# Editing a minibinder against an outer membrane lipoprotein-sorting protein

A lysine on one of the target's loops stands out at this site, offering a binder both a charged tip and a hydrocarbon stem. Near it lie hydrophobic strands and loops that carry arginines. The target is an outer membrane lipoprotein-sorting protein from Gammaproteobacteria, and the binder is a three-helix design of 67 residues.

Target sequence: MIIRTLCASILLLFISHAWALKAPPYPQGELNGQQIAEQVYAVSHGLLVRNAESKQHGKEVAVLVNRAPLERRKNGRRPIVNTFETYGNSHPRNPELDSMQMAIIKSGKAKGTGILFVSYTNQEKSGIMSVWLPALRKIRRINEPSYEDTWVGTNLTYGELVLRKPEDEVHELLRKDIFQDCLPVMTLGPKEVSRYTRKLPTSQCGHKDKAVYVVKSTTKFKNWWYDYHISEIDTRTFAIYRTVYYKAGKKIKTIVIDWQSLDQEDPRIQYPRYIYAITHDSGVDSMVYVPRSTIQLNQDLPDEFWSEATLKKFGKR

Starting binder: MLEFFKKVWKYFTKEELEESYEYFKKQLESDLANRDNADDLEEMEESIKLLIQMLEELEKFIKEKDQ

A model of the two together, with the target as the first chain:
């Protein structure tokens, strides 16, 4: 009786600890499109960790590169390059909050700009975006971005990165397949390279021969910028390697992500080593590169770290 | 980054837009004064081009507040 009581107490401690994260359990059995999409959401939205950050480590820092439409690049328009840090918490202690995400611009004319996005558990309640503006030395609160709004000047939308929920689309598992391609990268000409882009990664071919789900996701939104996208999702890790967006049967945009292991027991715990996105008609493209050395998980940070006061402190540096 | 600033500038008063204009104008003047002494001349030229673009867009936002 005493031994069984002690074992039950130990089990309750494990259960209590597991409830601290919102992520679904590692799946068992055959999955449908909706269940696959829920696993992908957990991977891409940091639900499997308490918090995660990309923080400058020595000379290594996350890099963001944006290019104008191809016609303007032919006329000498150079890439816009920024470096940045991010701090993500998808498990706020306040149950009314769903997530707190912070980004700090580290270089260029936007240096010291800070962005804090706080979202609510109640999906009918619009989130709050707070911006620290070095030009004004002020915080400015602005409306939650729309799903189709672009993130910090990229061709990546807030819907794609943050706001879109699995329930915003209808997900159909089309088939299981083998991933057969290298992931493209932004290819900079000699006159486009600068000090932060000399070490951008080359094409990742290491995901070839991995088993994937092929999932079609059809938007529920009316008059939307896409009809559906098709995603290739690792069957073990739930990383999306490639998503292709379609409108009226035409490819309009491709996003690839070089998901890489963080060597955790749960293989779904990963970081996006690079993201490359191209808008096919215009040739507008964006690349995000996150060096492995910048990643930290589960840091001892209080919830008040995700605050306007912290934006101000980082902005003054 | 310019497109991000343009979305934020929609929330600015005319005074805040003018303050932002002066902030970036001073940065442009500094870059022009140090143009030939930059560690990376190509980065300096891109900085100057970006600042000019930001100032041009801020002028449009300021003008819109007069209408």
């Amino acid at each position: 009786m005493i031994i069984r009581t002690l074992c039950a107490s130990i089990l309750l401690l494990f259960i209590s600890h597991a409830w601290a994260l919102k992520a679904p359990p590692y799946p068992q059995g055959e999955l449908n499109g909706q269940q696959i999409a829920e696993q992908v959401y957990a991977v891409s939205h940091g639900l499997l960790v308490r918090n995660a950050e990309s923080k400058q480590h020595g000379k290594e820092v996350a890099v963001l590169v944006n290019r104008a439409p191809l016609e303007r690049r032919k006329n000498g328009r150079r890439p816009i390059v920024n470096t940045f840090e991010t701090y993500g918490n998808s498990h706020p202690r306040n149950p009314e909050l769903d997530s707190m995400q912070m980004a700090i611009i580290k270089s260029g004319k936007a240096k010291g700009t800070g962005i804090l996005f706080v979202s609510y558990t109640n999906q009918e309640k619009s989130g709050i975006m707070s911006v620290w503006l070095p030009a004004l030395r002020k915080i400015r609160r602005i409306n939650e971005p729309s799903y189709e709004d672009t993130w910090v000047g990229t061709n990546l939308t807030y819907g794609e990165l943050v706001l879109r929920k699995p329930e915003d689309e209808v997900h159909e598992l089309l088939r299981k397949d083998i991933f057969q391609d290298c992931l493209p990268v932004m290819t900079l000409g000699p006159k486009e390279v600068s000090r932060y882009t000399r070490k951008l990664p080359t094409s990742q071919c290491g995901h070839k021969d991995k088993a994937v789900y092929v999932v079609k996701s059809t938007t529920k939104f009316k008059n939307w910028w896409y009809d559906y996208h098709i995603s290739e999702i690792d069957t073990r890790t739930f990383a999306i390697y490639r998503t292709v967006y379609y409108k009226a049967g035409k490819k309009i945009k491709t996003i690839v992500i070089d998901w890489q292991s963080l060597d955790q027991e749960d293989p779904r715990i990963q970081y996006p080593r690079y993201i490359y996105a191209i808008t096919h008609d215009s040739g507008v493209d964006s690349m995000v590169y996150v060096p492995r050395s910048t990643i930290q998980l589960n840091q001892d940070l209080p919830d008040e770290f995700w605050s306007e006061a912290t934006l101000k402190k980082f902005g003054k540096r | 980054m310019l497109e991000f600033f343009k979305k934020v500038w929609k929330y600015f008063t005319k005074e805040e837009l003018e303050e932002s204009y002066e902030y970036f104008k001073k940065q442009l003047e500094s870059d022009l004064a140090n143009r030939d002494n930059a560690d990376d001349l190509e980065e300096m030229e891109e900085s100057i081009k970006l600042l000019i673009q930001m100032l041009e867009e801020l002028e449009k936002f300021i003008k819109e507040k007069d209408q």

All structures and binding outcomes here come from computation, and none has been measured. Each mutant is built on and compared with the reference, the best design so far. The lysine is Lys109, and every residue numbered above 67 likewise belongs to the target.

## F12P+E19V

Binder Phe12, in the loop after helix 1, rests on target Leu133 and Leu136, while Glu19 in helix 2 touches Leu136. Predicted affinity decreases, and the starting design remains the reference. The mutant cannot be placed reliably, so its contacts are unknown. Proline may remove hydrophobic cover or distort the loop, but its effect cannot be separated from that of Val19.

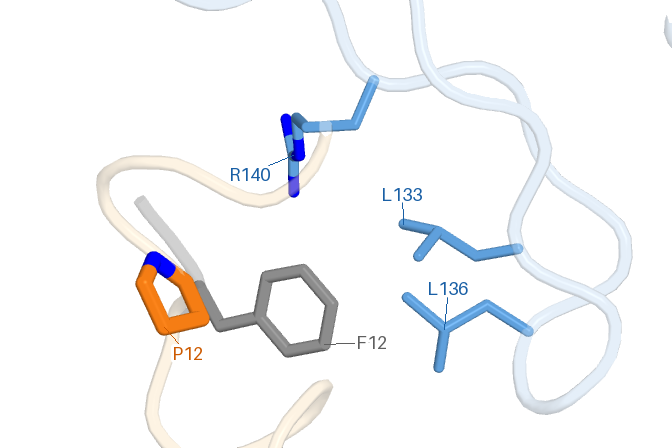
F12P overlaid on the earlier pose, with the old side chain gray, the new one orange and target Leu133, Leu136 and Arg140 blue. Throughout, dashed lines are the polar contacts of just the one model drawn; the text counts only contacts that most of the models share.

## S47N

Ser47 in binder helix 3 hydrogen-bonds to target Lys109. Predicted affinity is about the same with asparagine, and the edit is not kept. Asn47 lies against the lysine without the hydrogen bond, apparently an even trade.

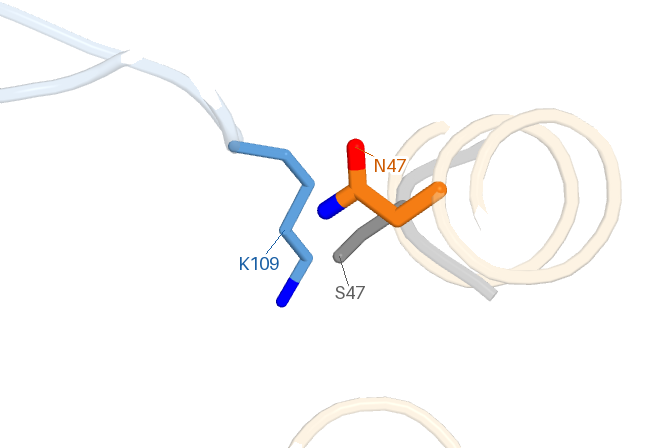
S47N beside target Lys109.

## E42Y

Glu42 in helix 3 leans on target Arg78 and forms a salt bridge with it. The mutant leaves predicted affinity essentially unchanged, so the reference stands. Tyr42 still touches Arg78 and hydrogen-bonds to the backbone of Gly76 and Arg78. Binder Glu46 loses contact with Arg78, but Asp40 gains a salt bridge to it, which may compensate.

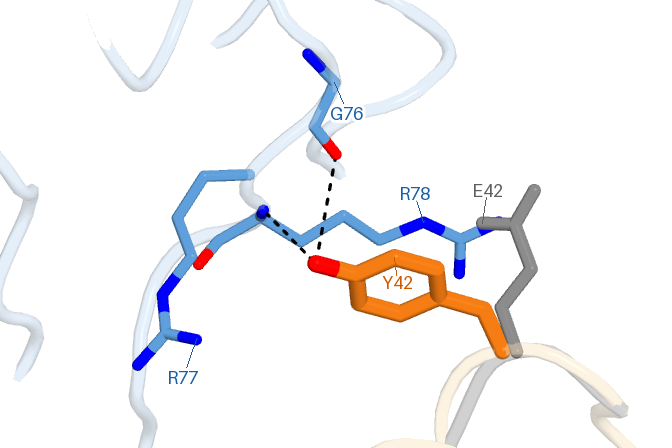
E42Y near target Gly76, Arg77 and Arg78, with the old binder overlaid on the new pose.

## K7Y+F24Y+K49R

Lys7 in helix 1 forms a salt bridge with target Asp149, Phe24 in helix 2 grazes Lys109 and Ala135, and Lys49 in helix 3 has no lasting partner. This mutant is expected to be a stronger binder and becomes the reference.

Tyr7 gives up the salt bridge, covers target Ile142 and Pro145, and hydrogen-bonds to the Asn143 backbone. Tyr24 settles on Ala135, while Arg49 sits near the like-charged Arg77. The added aromatic packing is a plausible source of the gain, though no edit is tested alone.

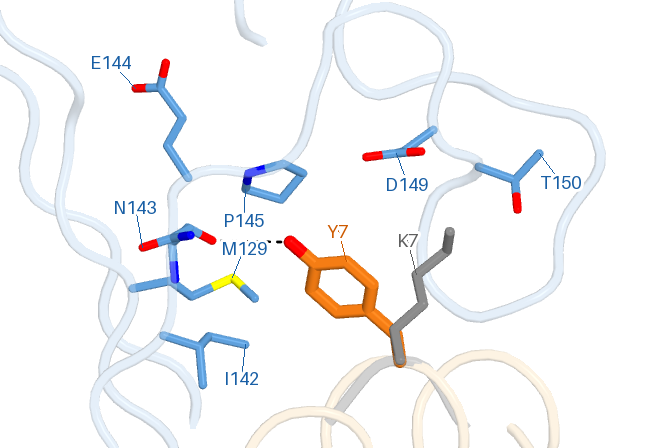
K7Y among target residues including Ile142, Asn143, Pro145 and Asp149.

## Y11K

Tyr11 in helix 1 contacts target Ile142 and makes a backbone hydrogen bond with Arg140. Predicted affinity is lower with lysine, so tyrosine stays. Lys11 retains only the Ile142 contact. A flexible, positive chain probably suits this hydrophobic spot near an arginine less well than a ring does.

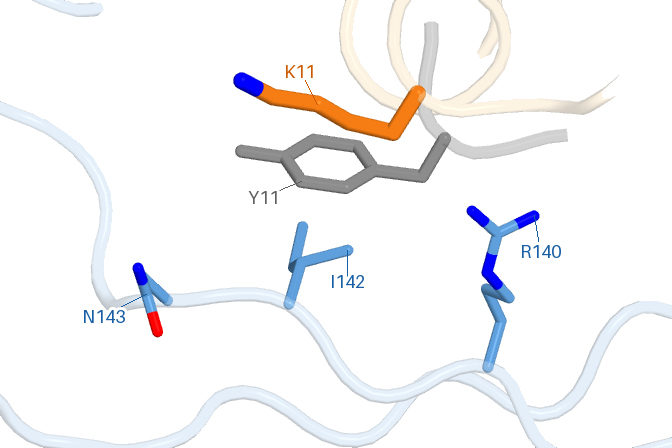
Y11K with target Arg140, Ile142 and Asn143.

## L50F

Leu50 in helix 3 lies against target Lys109. Predicted affinity increases, and the edit is carried forward. Phe50 keeps the same partner, although binder Ser47 loses its hydrogen bond to it. The ring may cover the lysine's stem better or attract its charge through a cation–π interaction.

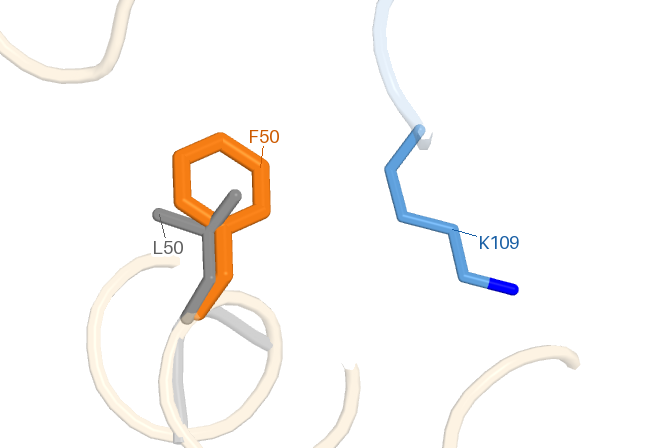
L50F beside target Lys109.

## S20R+E46K+Q53E

Ser20 in helix 2 brushes target Ala135 and Leu136. In helix 3, Glu46 forms a salt bridge with Arg78, and Gln53 just reaches Arg77. Predicted affinity is far lower, and the edits are dropped. No dependable bound structure emerges. Arg20 may crowd the target loop and Lys46 may repel Arg78, but their separate effects are unknown.

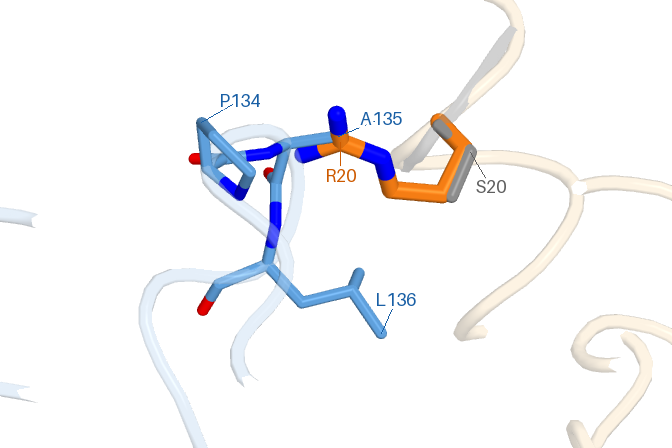
S20R overlaid on the earlier pose, near target Pro134, Ala135 and Leu136.

## F12Y+D31Y

Binder Phe12 touches target Leu133, Leu136 and Arg140, and Asp31 in helix 2 pairs with the charge of Lys109. The mutant is expected to be a weaker binder and is set aside.

Tyr12 keeps only Leu136, while Tyr31 trades the salt bridge for packing and a hydrogen bond. Binder Val8 gains Leu133, but Met1 loses Ile105 and Glu16 loses Lys138. Either a hydroxyl among the leucines or the missing negative charge could be responsible.

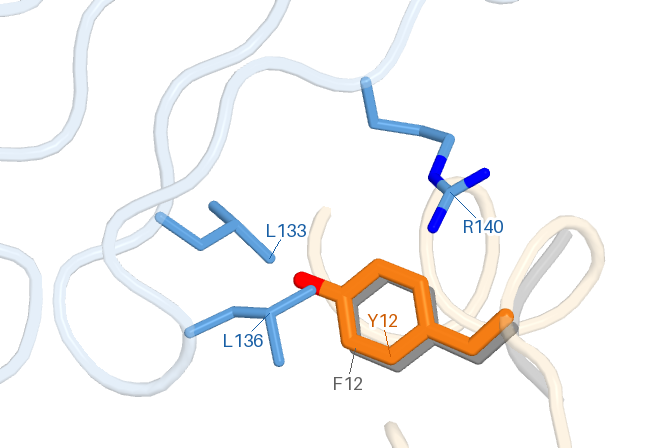
F12Y with target Leu133, Leu136 and Arg140.

## E16D

Glu16 in helix 2 forms salt bridges with target Lys138 and Arg140 and lies against Leu136 and Lys138. Predicted affinity is higher with aspartate, making this the reference. Asp16 keeps the salt bridges and the Leu136 contact. Binder Tyr7 gains a hydrogen bond to the Glu144 backbone, and Asp40 pairs with Arg78. The shorter acid may let the whole binder seat better.

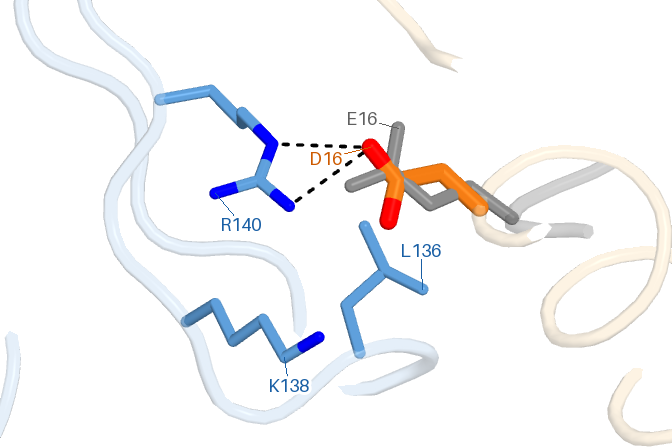
E16D with target Leu136, Lys138 and Arg140.

## M1R+F5Y+V8M

Met1, at the binder's N terminus, nestles among target Asn82, Ile105, Ala110 and Val152. In helix 1, Phe5 touches Ala110 and Leu133, and Val8 touches Ile142. Predicted affinity decreases sharply, and the reference holds.

Arg1 moves to Ile80, Tyr5 scarcely reaches Ala110, and Met8 lies on Val131 and Leu133. Binder Phe4 loses Val131, and Glu19 loses Leu136. Added polarity and bulk probably disrupt this hydrophobic cluster, though no single edit can be blamed.

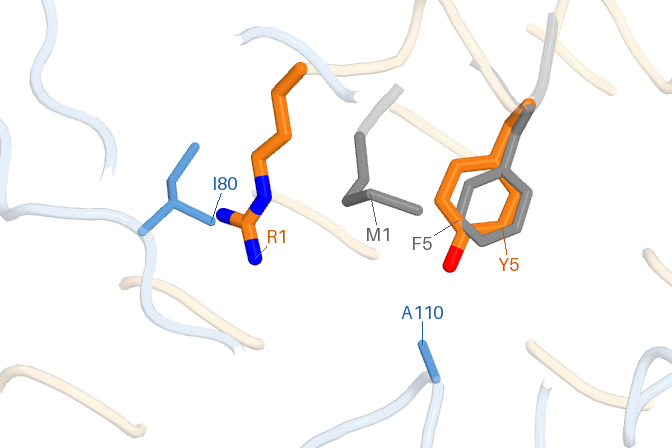
M1R+F5Y near target Ile80 and Ala110, with the old binder overlaid on the new pose.

## Y23V

Tyr23 in helix 2 covers target Pro134 and Ala135. With valine, predicted affinity is lower, and the edit is discarded. Val23 reaches only Ala135, suggesting that it is too short to span this loop. Binder Ser47 gains packing on Lys109, but Asp16 loses Leu136, and Asp40 and Glu42 lose interactions with Arg78.

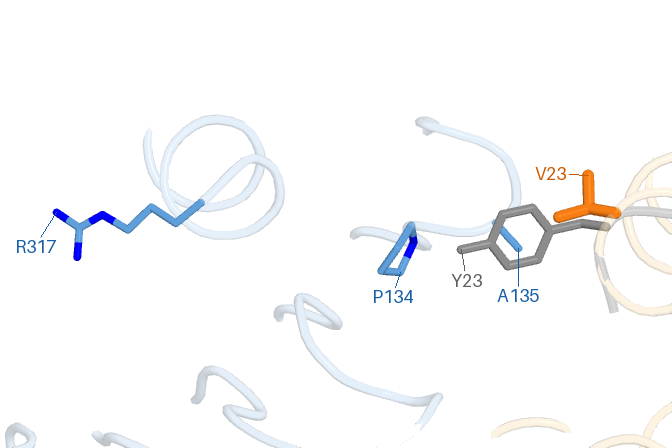
Y23V with target Pro134, Ala135 and Arg317.

## F50M

Binder Phe50 rests on target Lys109. The methionine mutant is expected to be a weaker binder, so phenylalanine stays. Met50 leaves the lysine and only skims Ile80, while binder Ser47 regains its hydrogen bond. With both leucine and methionine trailing phenylalanine, the ring seems worth more than that bond.

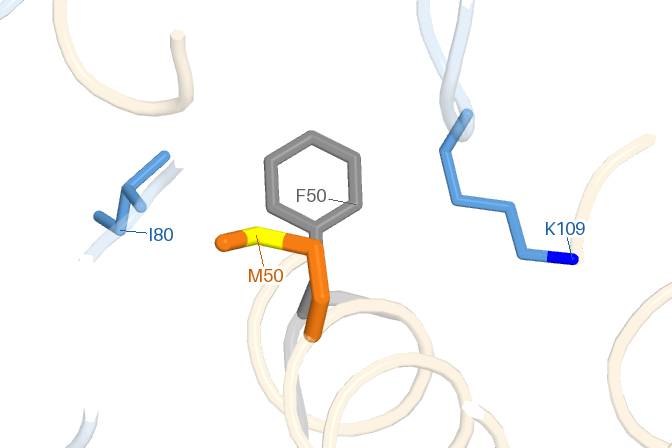
F50M with target Ile80 and Lys109.

## Y23T

Binder Tyr23, lying across target Pro134 and Ala135, now becomes threonine. Predicted affinity decreases, leaving the reference unchanged. Thr23 touches Ala135 and hydrogen-bonds to its backbone but misses Pro134. Binder Asp40 and Arg49 also disengage from Arg78 and Arg77, respectively. As with valine, the loss of the ring's broad surface is the likely cost.

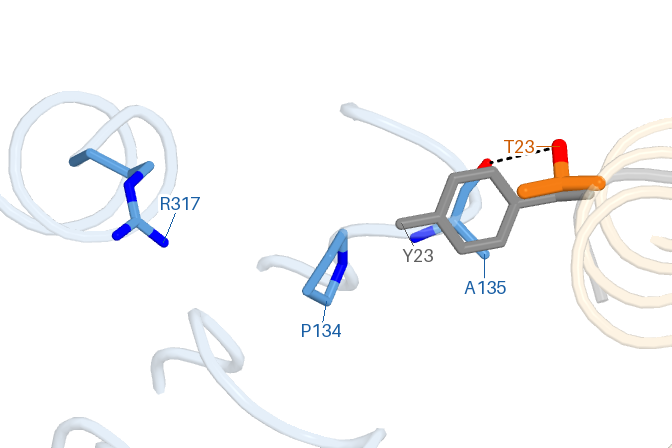
Y23T with target Pro134, Ala135 and Arg317.

## F12L+Y23W

Binder Phe12 contacts target Leu133, Leu136 and Arg140, and Tyr23 contacts Pro134 and Ala135. Predicted affinity increases, and both edits enter the reference. Each new residue keeps the same partners, and binder Val8 gains Leu133. Tryptophan may cover the loop more fully while leucine makes room for Val8, but the gain can be assigned only to the pair.

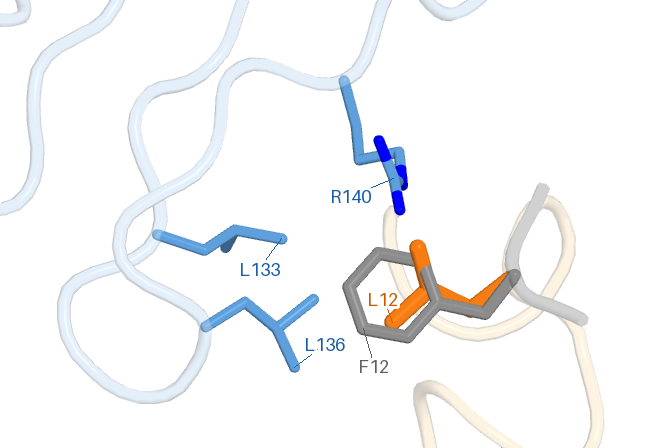
F12L with target Leu133, Leu136 and Arg140.

## E46R

Glu46 in helix 3 lies against target Arg78. Predicted affinity is lower after this charge reversal, which is not kept. Arg46 makes only glancing contact with Ser194, and binder Glu43 loses its salt bridge to Arg195. Repulsion from the target's arginines is a likely cause.

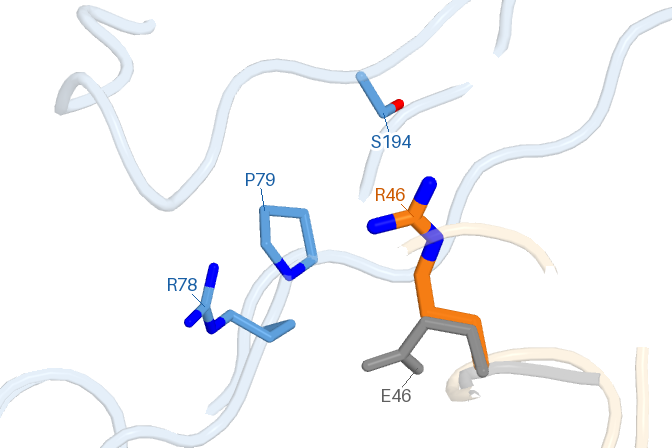
E46R with target Arg78, Pro79 and Ser194.

## S20N

Binder Ser20 lightly touches target Ala135 and Leu136. The mutant is expected to be a weaker binder, and serine remains. Asn20 packs more fully against both, so the contacts do not explain the result. The space may be tight, or burying an amide may be costly.

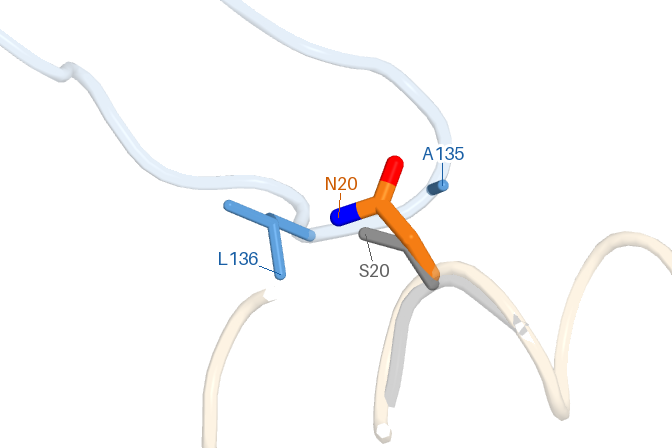
S20N beside target Ala135 and Leu136.

## E42N+E43G+L51F

In helix 3, Glu42 and Glu43 form salt bridges with target Arg78 and Arg195, respectively, and Leu51 touches Lys109. Predicted affinity decreases, and none of the edits is retained.

Asn42 touches Arg78 without pairing charges, Gly43 has no stable partner, and Phe51 stays on Lys109. Binder Asp31 loses its salt bridge to that lysine, although Val8 gains Ile142 and Glu19 pairs with Lys138. The removed acids, or a helix loosened by glycine, may outweigh those gains.

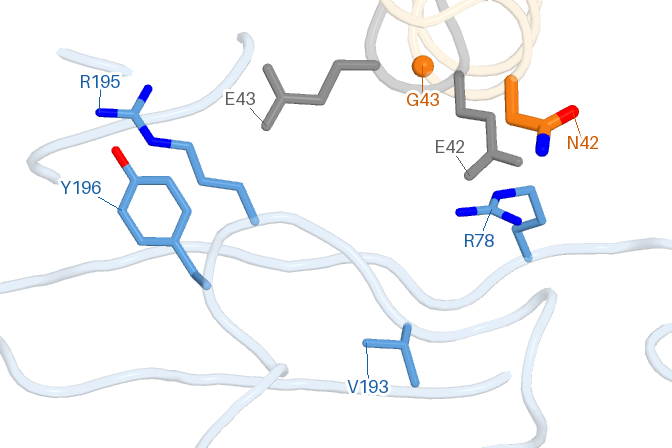
E42N+E43G with target Arg78, Val193, Arg195 and Tyr196.

## K7Y+F12L+E16D+Y23W+F24Y+K49R+L50F

The best design overall is the reference reached with F12L+Y23W, which also carries K7Y+F24Y+K49R, L50F and E16D. Its predicted affinity is far higher than that of the starting design, and its interface is modelled with confidence.

Final binder: MLEFFKYVWKYLTKEDLEESYEWYKKQLESDLANRDNADDLEEMEESIRFLIQMLEELEKFIKEKDQ

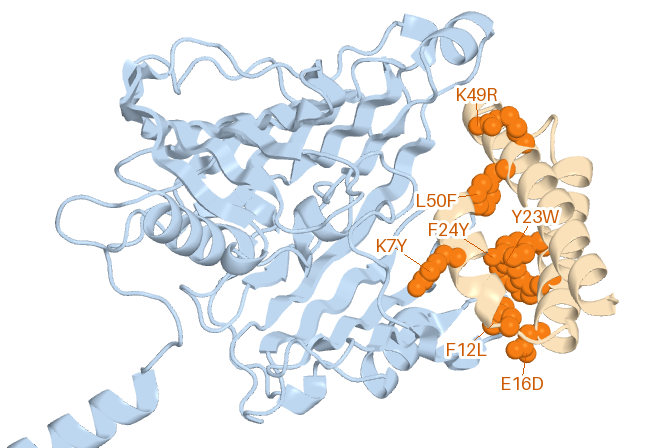
The final complex, with the target pale blue, the binder pale orange and side chains that differ from the start as orange spheres.

## What this target wants from a binder

The predictions favor nonpolar side chains at binder positions 1, 4, 5 and 8, over the target patch that includes Ile105, Ala110, Val131 and Leu133. Tyrosines at 7 and 11 cover Ile142. Around the target loop from Pro134 to Leu136, the favored combination is leucine at 12, a small serine at 20 and a large aromatic at 23. Target Lys109 is best served by a ring at 50, with Asp31 supplying the opposite charge.

The target's other basic residues are mostly matched by acids: aspartate at 16 for Arg140, and glutamates at 42, 43 and 46 for Arg78 and Arg195. Single edits argue against lysine at 11, asparagine at 20, small side chains at 23, arginine at 46 and methionine at 50. Combined edits suggest, less certainly, avoiding proline or tyrosine at 12, added polarity at 1 and 5, and removal of the acids at 42 and 43 together.